Antibody Fv design against a Sphingomonas DUF1905 protein

The target was a DUF1905 domain-containing protein from an unclassified Sphingomonas: MTDSDDPTHEFETALWRWTPEPPAKGSWHFVTIDGEAADAIRALGFERRMLGGARGFGAVRLRASVNGVPFETSAFPQKESGGYLLPVKAAVRKAAGVGEGDLVTIGLWA

The starting Fv, with heavy and light chains each numbered sequentially, was: VH: QVQLQESGPGLVKPSETLSLTCTVSGGSISGYTWSWIRQPPGKGLEWIGYIFLSEMTLYNPSLRSRVTISVDTSKNQFSLKLSSVTAADTAVYYCARTLSPYNGNRDGEAIWGQGTMVTVSS VL: DIQMTQSPSSLSASVGDRVTITCQASQDIGNYLNWYQQKPGKAPKLLIYDATKLQTGVPSRFSGSGSGTDFTFTISSLQPEDIATYYCQQDEWEPYTFGLGTKVDIK

Predicted complex (target, then binder):
């Protein structure tokens, strides 16, 4: 629990937006997680599957931050890249003052 | 104009797999969040899980080991499989397009099917 | 999991009465609180989303208020067609959870 306030991984990336085809409304905002951070998420997910017998796509629930604003969410595996997509909910984006295209500092506790 | 209709067997034997399909008409299944919810007779509602962006699933931890939700975009359908059923799984099962917690524009998008009764009995 | 505690579990009121239902979340859910109406034998219907926002097509006699952990749903003037069970539901944290419902009857 020492340094539990410090993320285990911290990096900058772009916040990007996904929208459905019209006439559907709404949008989702994501960051893409690659490299060592993705490896850590995968290892955490594997550990939980070994302990709990979980099924599904291998989504991994974790603690994260965007520009220091904390939240919990699920990281979803990205099939083609082997990385993860991390959705960033509207309340977090509002608190952090960020939107589509902004560079953001991501913290992960993985 | 968007409508959801559940289909599948109304009677399932214990230990077998409950399998339901939700057909979406009047709109595309692409996008949105698609959920399965159940309600035992005379009781409250229980969220089973969802799929969004046609491939991202999350399941209620209490059911996670037995649940699979999937999408068939060519048929504009999504489905539920619940394995190893017992009498405790007897309920009305609803499919729904539900509000996304990750979406900043949630206006008016919740639409539920009529529900289908599934009884688990020998 | 987030527990949603509704009060009361049931009530009876006359046509025209103001009806108030409360919902408490076991932890802070911001404004991610929705209110559903379920009539006997029917699927739930969304009335209020994000604690206070009225879904298009829902009569203005329905309203919601609150944030954080304490939420209120109000019918300003009860109508005969409002006989139903009302559920609060949170969608801040998976699994999404519902209250146990409040059954509203006439008289």
């Amino acid at each position: 629990m020492t340094d539990s306030d410090d993320p285990t991984h911290e990096f900058e990336t772009a916040l990007w937006r996904w929208t459905p085809e019209p006439p559907a409304k709404g949008s989702w905002h994501f960051v893409t997680i690659d490299g060592e951070a993705a490896d850590a998420i995968r290892a955490l997910g594997f550990e939980r599957r070994m302990l709990g017998g979980a099924r599904g796509f291998g989504a991994v629930r974790l603690r994260a931050s965007v520009n220091g604003v904390p939240f919990e969410t699920s990281a979803f595996p990205q099939k083609e890249s082997g990385g993860y997509l991390l959705p960033v909910k509207a309340a977090v984006r509002k608190a952090a003052g960020v939107g589509e295209g902004d560079l953001v500092t991501i913290g992960l506790w993985a | 104009q968007v409508q959801l209709q559940e289909s599948g067997p109304g009677l399932v034997k214990p230990s077998e797999t409950l399998s339901l399909t939700c057909t979406v008409s009047g709109g595309s299944i692409s996008g949105y969040t698609w959920s399965w919810i159940r309600q035992p007779p005379g009781k409250g509602l229980e969220w089973i899980g969802y799929i969004f962006l046609s491939e991202m699933t999350l399941y209620n931890p209490s059911l996670r080991s037995r649940v699979t939700i999937s999408v068939d975009t060519s048929k504009n359908q999504f489905s539920l499989k619940l394995s190893s059923v017992t009498a405790a799984d007897t309920a009305v099962y609803y499919c729904a397009r539900t509000l996304s917690p990750y979406n900043g524009n949630r206006d008016g998008e919740a639409i539920w099917g009529q529900g289908t009764m599934v009884t688990v009995s020998s | 999991d987030i527990q949603m505690t509704q009060s009361p579990s049931s009530l009876s009121a006359s046509v025209g009465d103001r009806v108030t239902i409360t919902c408490q979340a076991s932890q802070d859910i911001g404004n991610y609180l929705n209110w559903y109406q379920q009539k006997p034998g029917k699927a739930p219907k969304l009335l209020i989303y994000d604690a206070t926002k009225l879904q298009t097509g829902v009569p203005s006699r329905f309203s919601g208020s609150g944030s954080g952990t304490d939420f209120t749903f109000t019918i300003s003037s009860l109508q005969p067609e409002d006989i139903a069970t009302y559920y609060c539901q949170q969608d801040e944290w998976e699994p999404y959870t519902f209250g146990l419902g409040t059954k509203v009857d006439i008289k």

All structures and binding effects described here were predicted by computation, and none was measured in an experiment.

The first variant, heavy P101T in CDR-H3, left the modelled interaction about as strong as before. Proline had only grazed target Lys89, whereas threonine packed against it. The closer contact brought no clear benefit, and the starting design was retained.

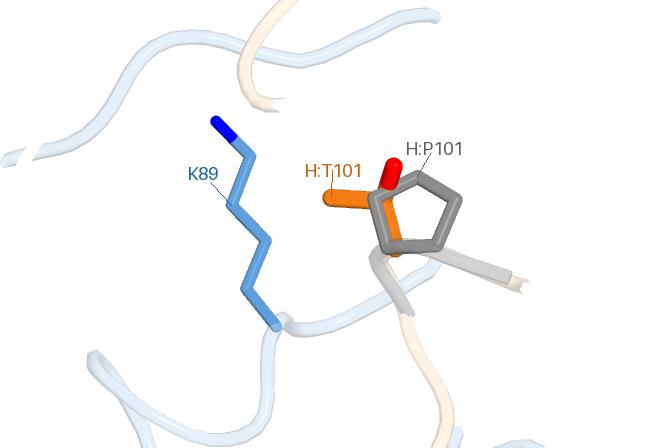
Heavy P101T beside target Lys89, with the old side chain in gray, the new one in orange and the target in blue. Only one of the repeated predictions is pictured each time, with dashes for its possible hydrogen bonds; the description keeps to bonds found in a majority of the models.

With heavy Y102R in CDR-H3, the modelled interaction got weaker. Tyrosine had rested against target Trp28, Pro87 and Lys89, and the arginine variant could not be placed reliably. A flexible, charged side chain was probably a poor substitute for a ring on this largely nonpolar patch, so Tyr102 stayed.

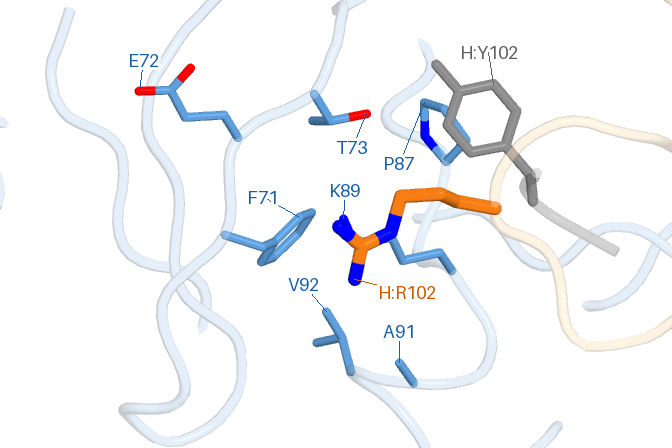
Heavy Y102R laid onto the earlier design's pose, near target residues including Thr73, Pro87 and Lys89.

Heavy P101L weakened the modelled interaction and was dropped. Proline had sat at the edge of target Lys89, but the leucine variant had no dependable bound structure. Since threonine had been tolerated, the bulk of leucine was a likelier cause than the loss of proline's rigidity.

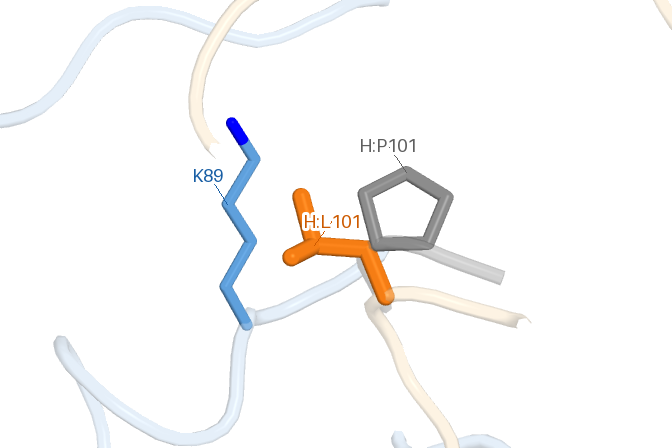
Heavy P101L beside target Lys89.

Light E94Y, in CDR-L3, gave a weaker modelled interaction. Glutamate had held target Arg61 through a salt bridge and a backbone hydrogen bond, while the tyrosine variant's placement was uncertain. Removing the negative charge opposite the arginine may have been the cost, and the glutamate was kept.

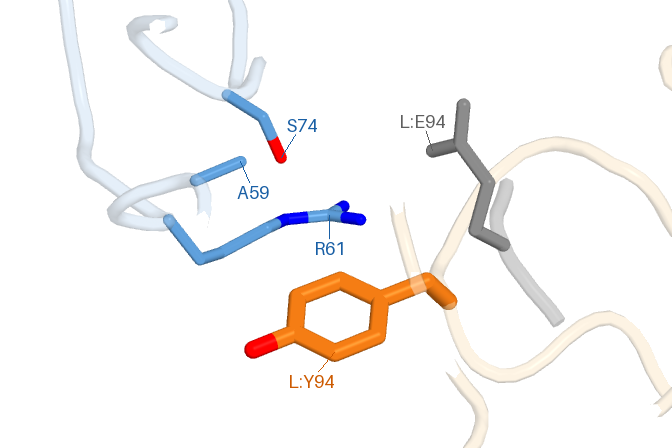
Light E94Y with target Ala59, Arg61 and Ser74.

After heavy F52M in CDR-H2, the modelled interaction became much stronger. Phenylalanine had contacted target Trp28, Phe30 and Phe76. Methionine kept only Trp28 and Phe76, and heavy Ser100 lost its hydrogen bond to target Trp28, so the contacts alone did not explain the gain. A flexible hydrophobic side chain may have fitted among these aromatics with less strain than a rigid ring. This became the best design so far.

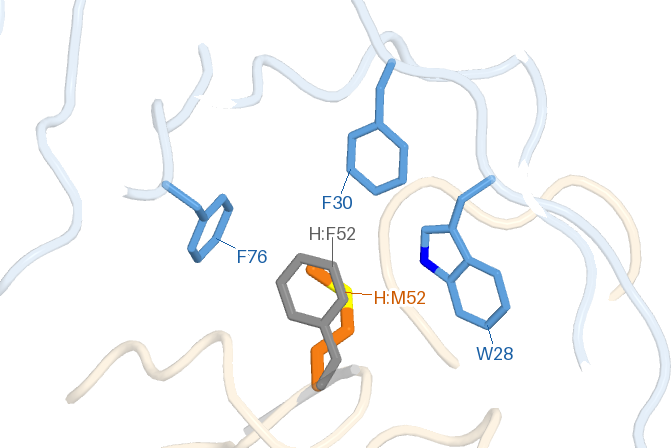
Heavy F52M with target Trp28, Phe30 and Phe76.

Adding heavy G104D in CDR-H3 strengthened the modelled interaction. Glycine had scarcely reached target Ser27 and Ala90. Aspartate lay against target Ser27, with a hydrogen bond between their backbones, and also formed a hydrogen bond to target His29 and a salt bridge with target Arg93. A short acid appeared well matched to this polar, basic site, even though heavy Leu53 lost its packing against target Phe30. The change was carried forward with F52M.

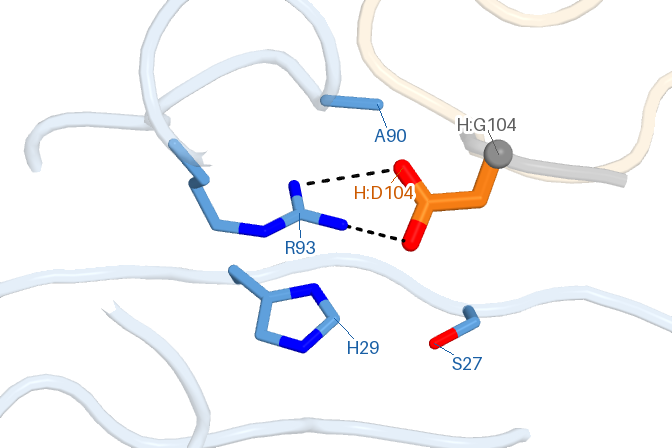
Heavy G104D with target Ser27, His29, Ala90 and Arg93.

The CDR-H2 change heavy L53Y made the modelled interaction weaker than that of the best design so far. Tyrosine preserved leucine's packing with target Trp18 and Trp28 and added a hydrogen bond to Trp28. Elsewhere, light Glu94 regained a salt bridge with target Arg61, but heavy Met56 came away from target Leu85. The larger ring may have disturbed the neighbouring hydrophobic fit by more than the polar contacts repaid. Leucine was retained.

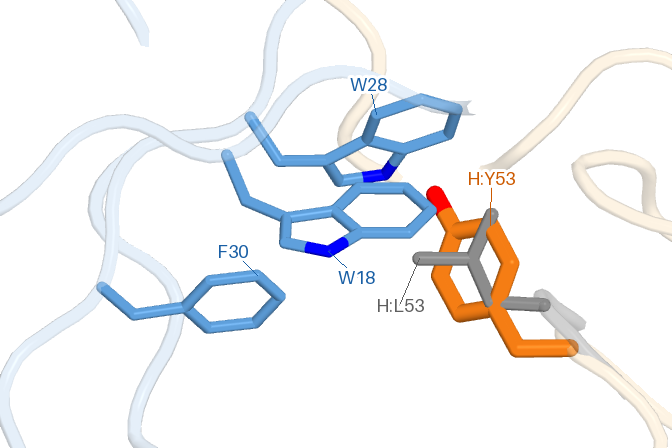
Heavy L53Y with target Trp18, Trp28 and Phe30.

With heavy S100N + P101T in CDR-H3, the modelled interaction grew stronger. Asn100 only brushed target Trp28, against which serine had packed. Thr101 lacked proline's backbone hydrogen bond to that tryptophan and lightly touched target Lys89. Meanwhile heavy Leu53 recovered its contact with target Phe30, heavy Asp104 gained a hydrogen bond to target Ser27, and heavy Tyr102 lost its packing with target Lys89.

The benefit may have come from the loop settling differently. Neither change could be credited alone, because S100N was never tried separately and P101T had been tried singly only in the starting design. Both joined F52M and G104D in the best design so far.

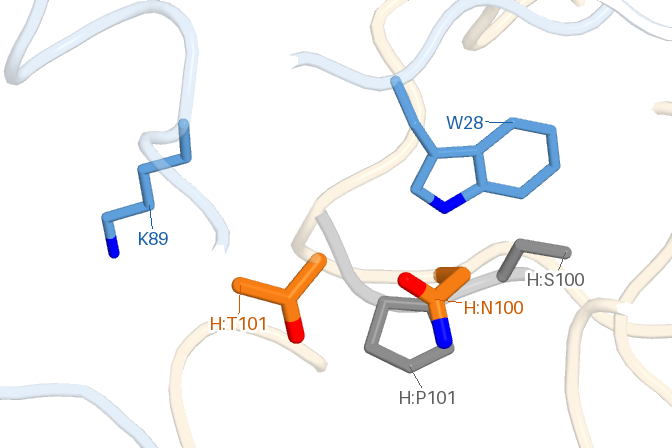
Heavy S100N + P101T with target Trp28 and Lys89.

Light W93D in CDR-L3 made little difference to the modelled interaction. Tryptophan had lain across target Arg61, Glu72 and Thr73, and aspartate instead formed a salt bridge with Arg61. Heavy Tyr102 also gained a hydrogen bond to target Thr73, as did the backbone of light Glu92 to target Lys89. The polar gains seemed to offset the lost packing, and the change was not adopted.

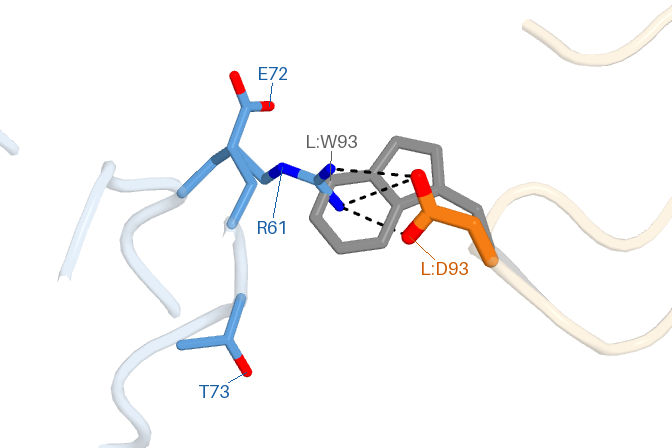
Light W93D with target Arg61, Glu72 and Thr73.

Under heavy Y32W in CDR-H1, the modelled interaction held steady. Both rings rested on target Ala24, whose small side chain probably offered a larger ring little extra surface. Tyrosine stayed.

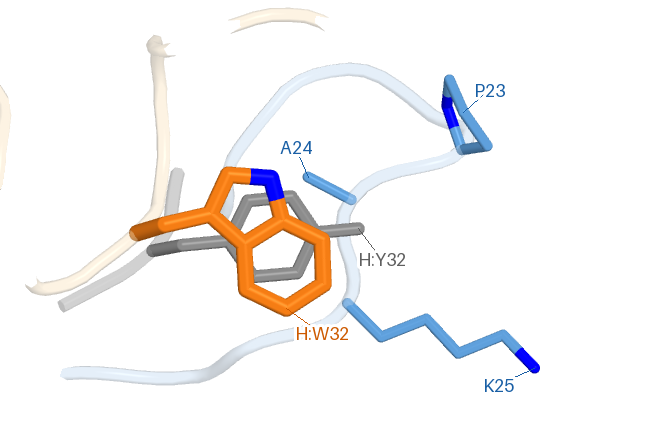
Heavy Y32W with target Pro23, Ala24 and Lys25.

Heavy T57E in CDR-H2 left the modelled interaction essentially unchanged and was not kept. Threonine had made glancing contact with target Ala59 and Phe76, while glutamate reached target Lys79 in a salt bridge. Such pairs often yield little when water competes for both charges, which may have applied here.

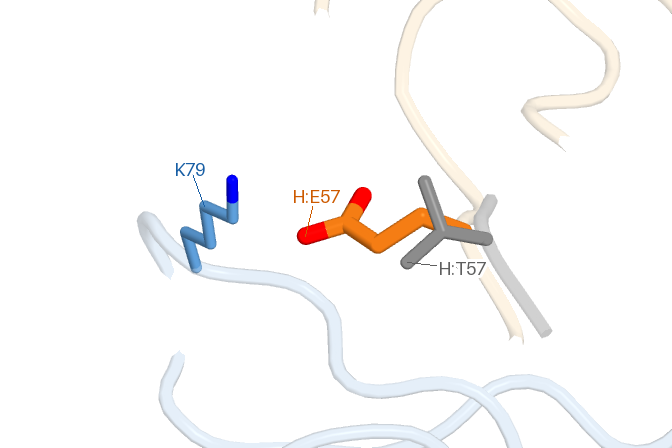
Heavy T57E beside target Lys79.

With heavy D104L, the modelled interaction became much weaker. Leucine packed against target Ala90 but gave up aspartate's bonds to target Ser27, His29 and Arg93. Heavy Met52, Asn100 and Tyr102 gained packing with target Trp28, while heavy Asn103 lost it. Heavy Tyr102 also left target Phe76, and heavy Asn105 lost its hydrogen bond to the backbone of target Lys25. The aspartate, which was retained, appeared to anchor CDR-H3 in a way that nonpolar contact could not replace.

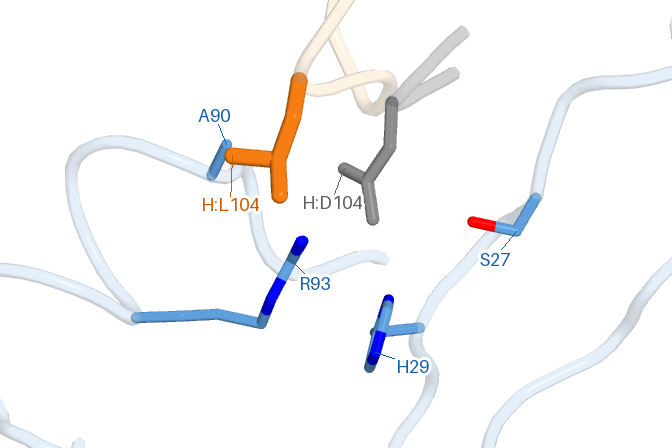
Heavy D104L with target Ser27, His29, Ala90 and Arg93.

Heavy S30R in CDR-H1 had no clear effect on the modelled interaction and was set aside. Like serine, arginine only skimmed target Ala24, and its charge found no partner.

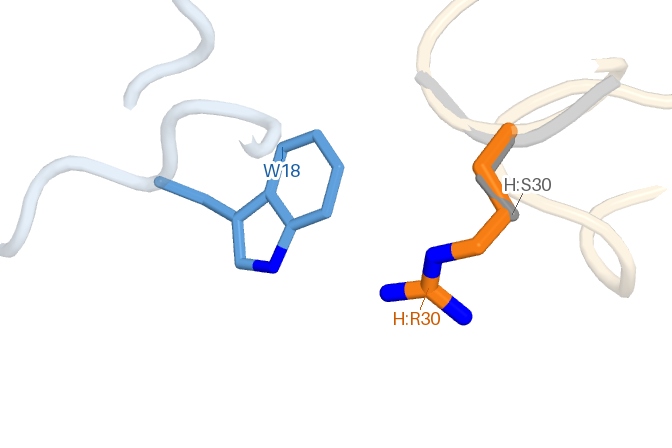
Heavy S30R with target Trp18.

At the same position, heavy S30A gave a modelled interaction of similar strength. Alanine kept the same marginal contact with target Ala24, suggesting that the hydroxyl contributed little. Serine remained in place.

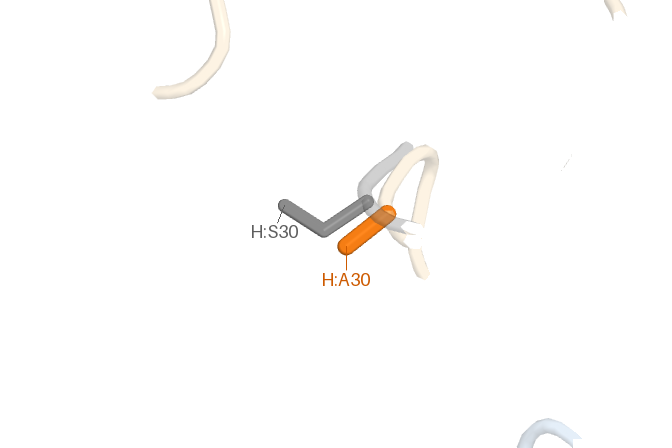
Heavy S30A, with no target residue close enough to be drawn.

After heavy T57S, the modelled interaction was level with that of the best design so far. Serine stayed, as threonine had, on the fringe of target Ala59 and Phe76. Heavy Met52 picked up packing against target Trp28 without evident benefit, and the change was not carried forward.

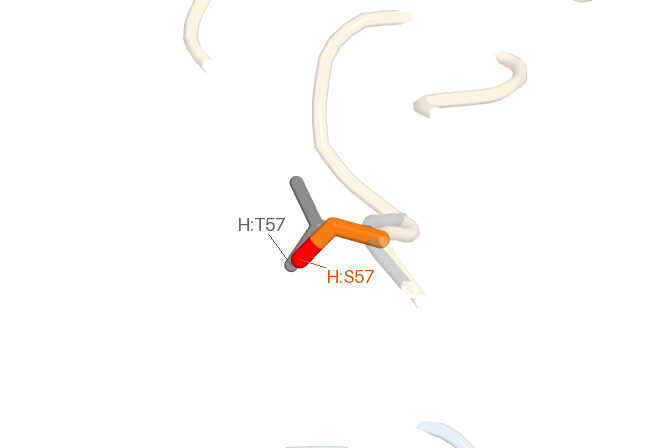
Heavy T57S, with no target residue near enough to show.

Heavy T57V neither strengthened nor weakened the modelled interaction appreciably. Valine resembles threonine in shape and made the same faint contacts with target Ala59 and Phe76. The hydroxyl thus seemed dispensable, but threonine was kept.

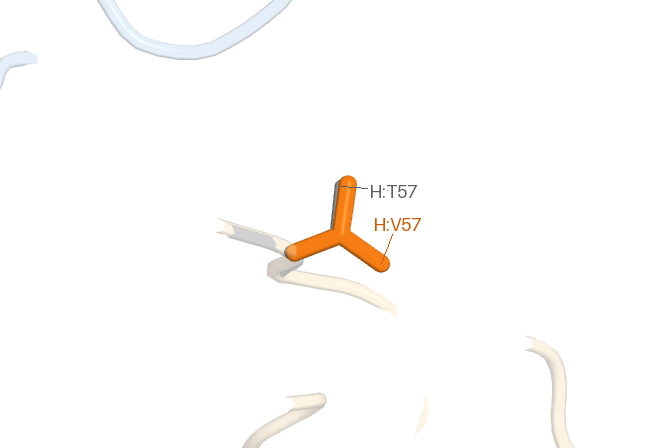
Heavy T57V, with no target residue within drawing range.

With heavy Y32D, the modelled interaction stayed about the same. Tyrosine's packing against target Ala24 gave way to a slight touch between aspartate and target Trp28. Together with Y32W, this suggested that the ring contributed little, and the change was not adopted.

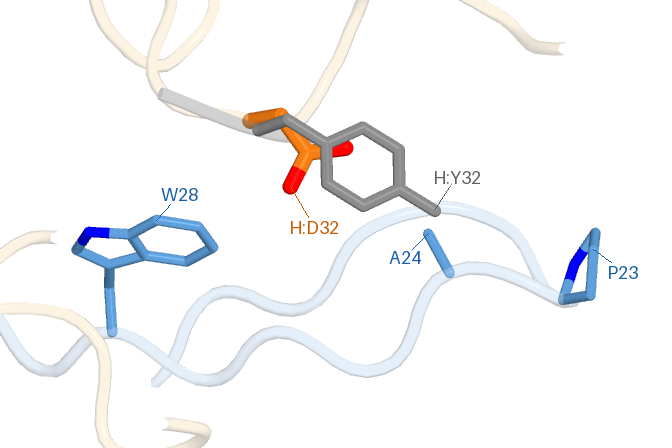
Heavy Y32D with target Pro23, Ala24 and Trp28.

The best design overall carried heavy F52M + S100N + P101T + G104D and an unchanged light chain. Its modelled interaction was much stronger than that of the starting design, and its interface was predicted with confidence.

Its sequence was: VH: QVQLQESGPGLVKPSETLSLTCTVSGGSISGYTWSWIRQPPGKGLEWIGYIMLSEMTLYNPSLRSRVTISVDTSKNQFSLKLSSVTAADTAVYYCARTLNTYNDNRDGEAIWGQGTMVTVSS VL: DIQMTQSPSSLSASVGDRVTITCQASQDIGNYLNWYQQKPGKAPKLLIYDATKLQTGVPSRFSGSGSGTDFTFTISSLQPEDIATYYCQQDEWEPYTFGLGTKVDIK

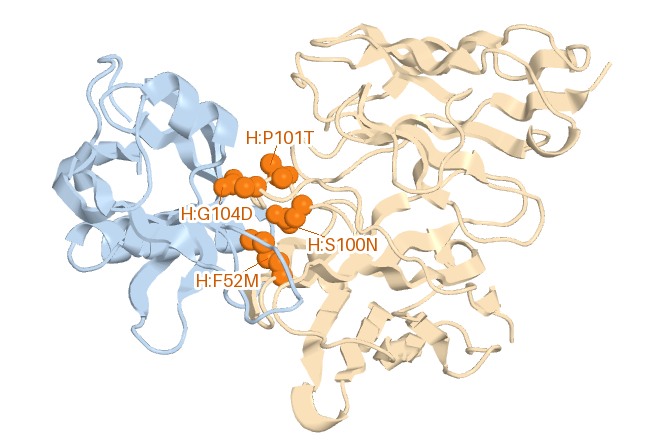
The final complex, with the target in pale blue, the binder in pale orange and the side chains that differ from the start as orange spheres.

The predictions favored a binder that covered the target's aromatic surface with nonaromatic hydrophobic side chains from CDR-H2. Heavy Met52, Leu53, Met56 and Leu58 together contacted target Trp18, Trp28, Phe30, Ala59, Phe76 and Leu85. Methionine did far better than phenylalanine at heavy 52, and leucine did better than tyrosine at heavy 53.

In CDR-H3, they favored tyrosine at heavy 102 against target Phe76 and Pro87, and especially aspartate at heavy 104, facing target Ser27, His29 and Arg93. Heavy Asn103 and Asn105 added hydrogen bonds to the target backbone, and heavy Asn100 and Thr101 helped as a pair. On the light chain, Glu92 paired with target Lys89. Glutamate was preferred to tyrosine at light 94, although only its backbone bond to target Arg61 remained in the final model.

The changes tried at heavy 30, 32 and 57 and light 93 made little difference, even when they added a salt bridge. The predictions argued against the aromatic rings tried at heavy 52 and 53, leucine at heavy 101 or 104, arginine at heavy 102 and tyrosine at light 94.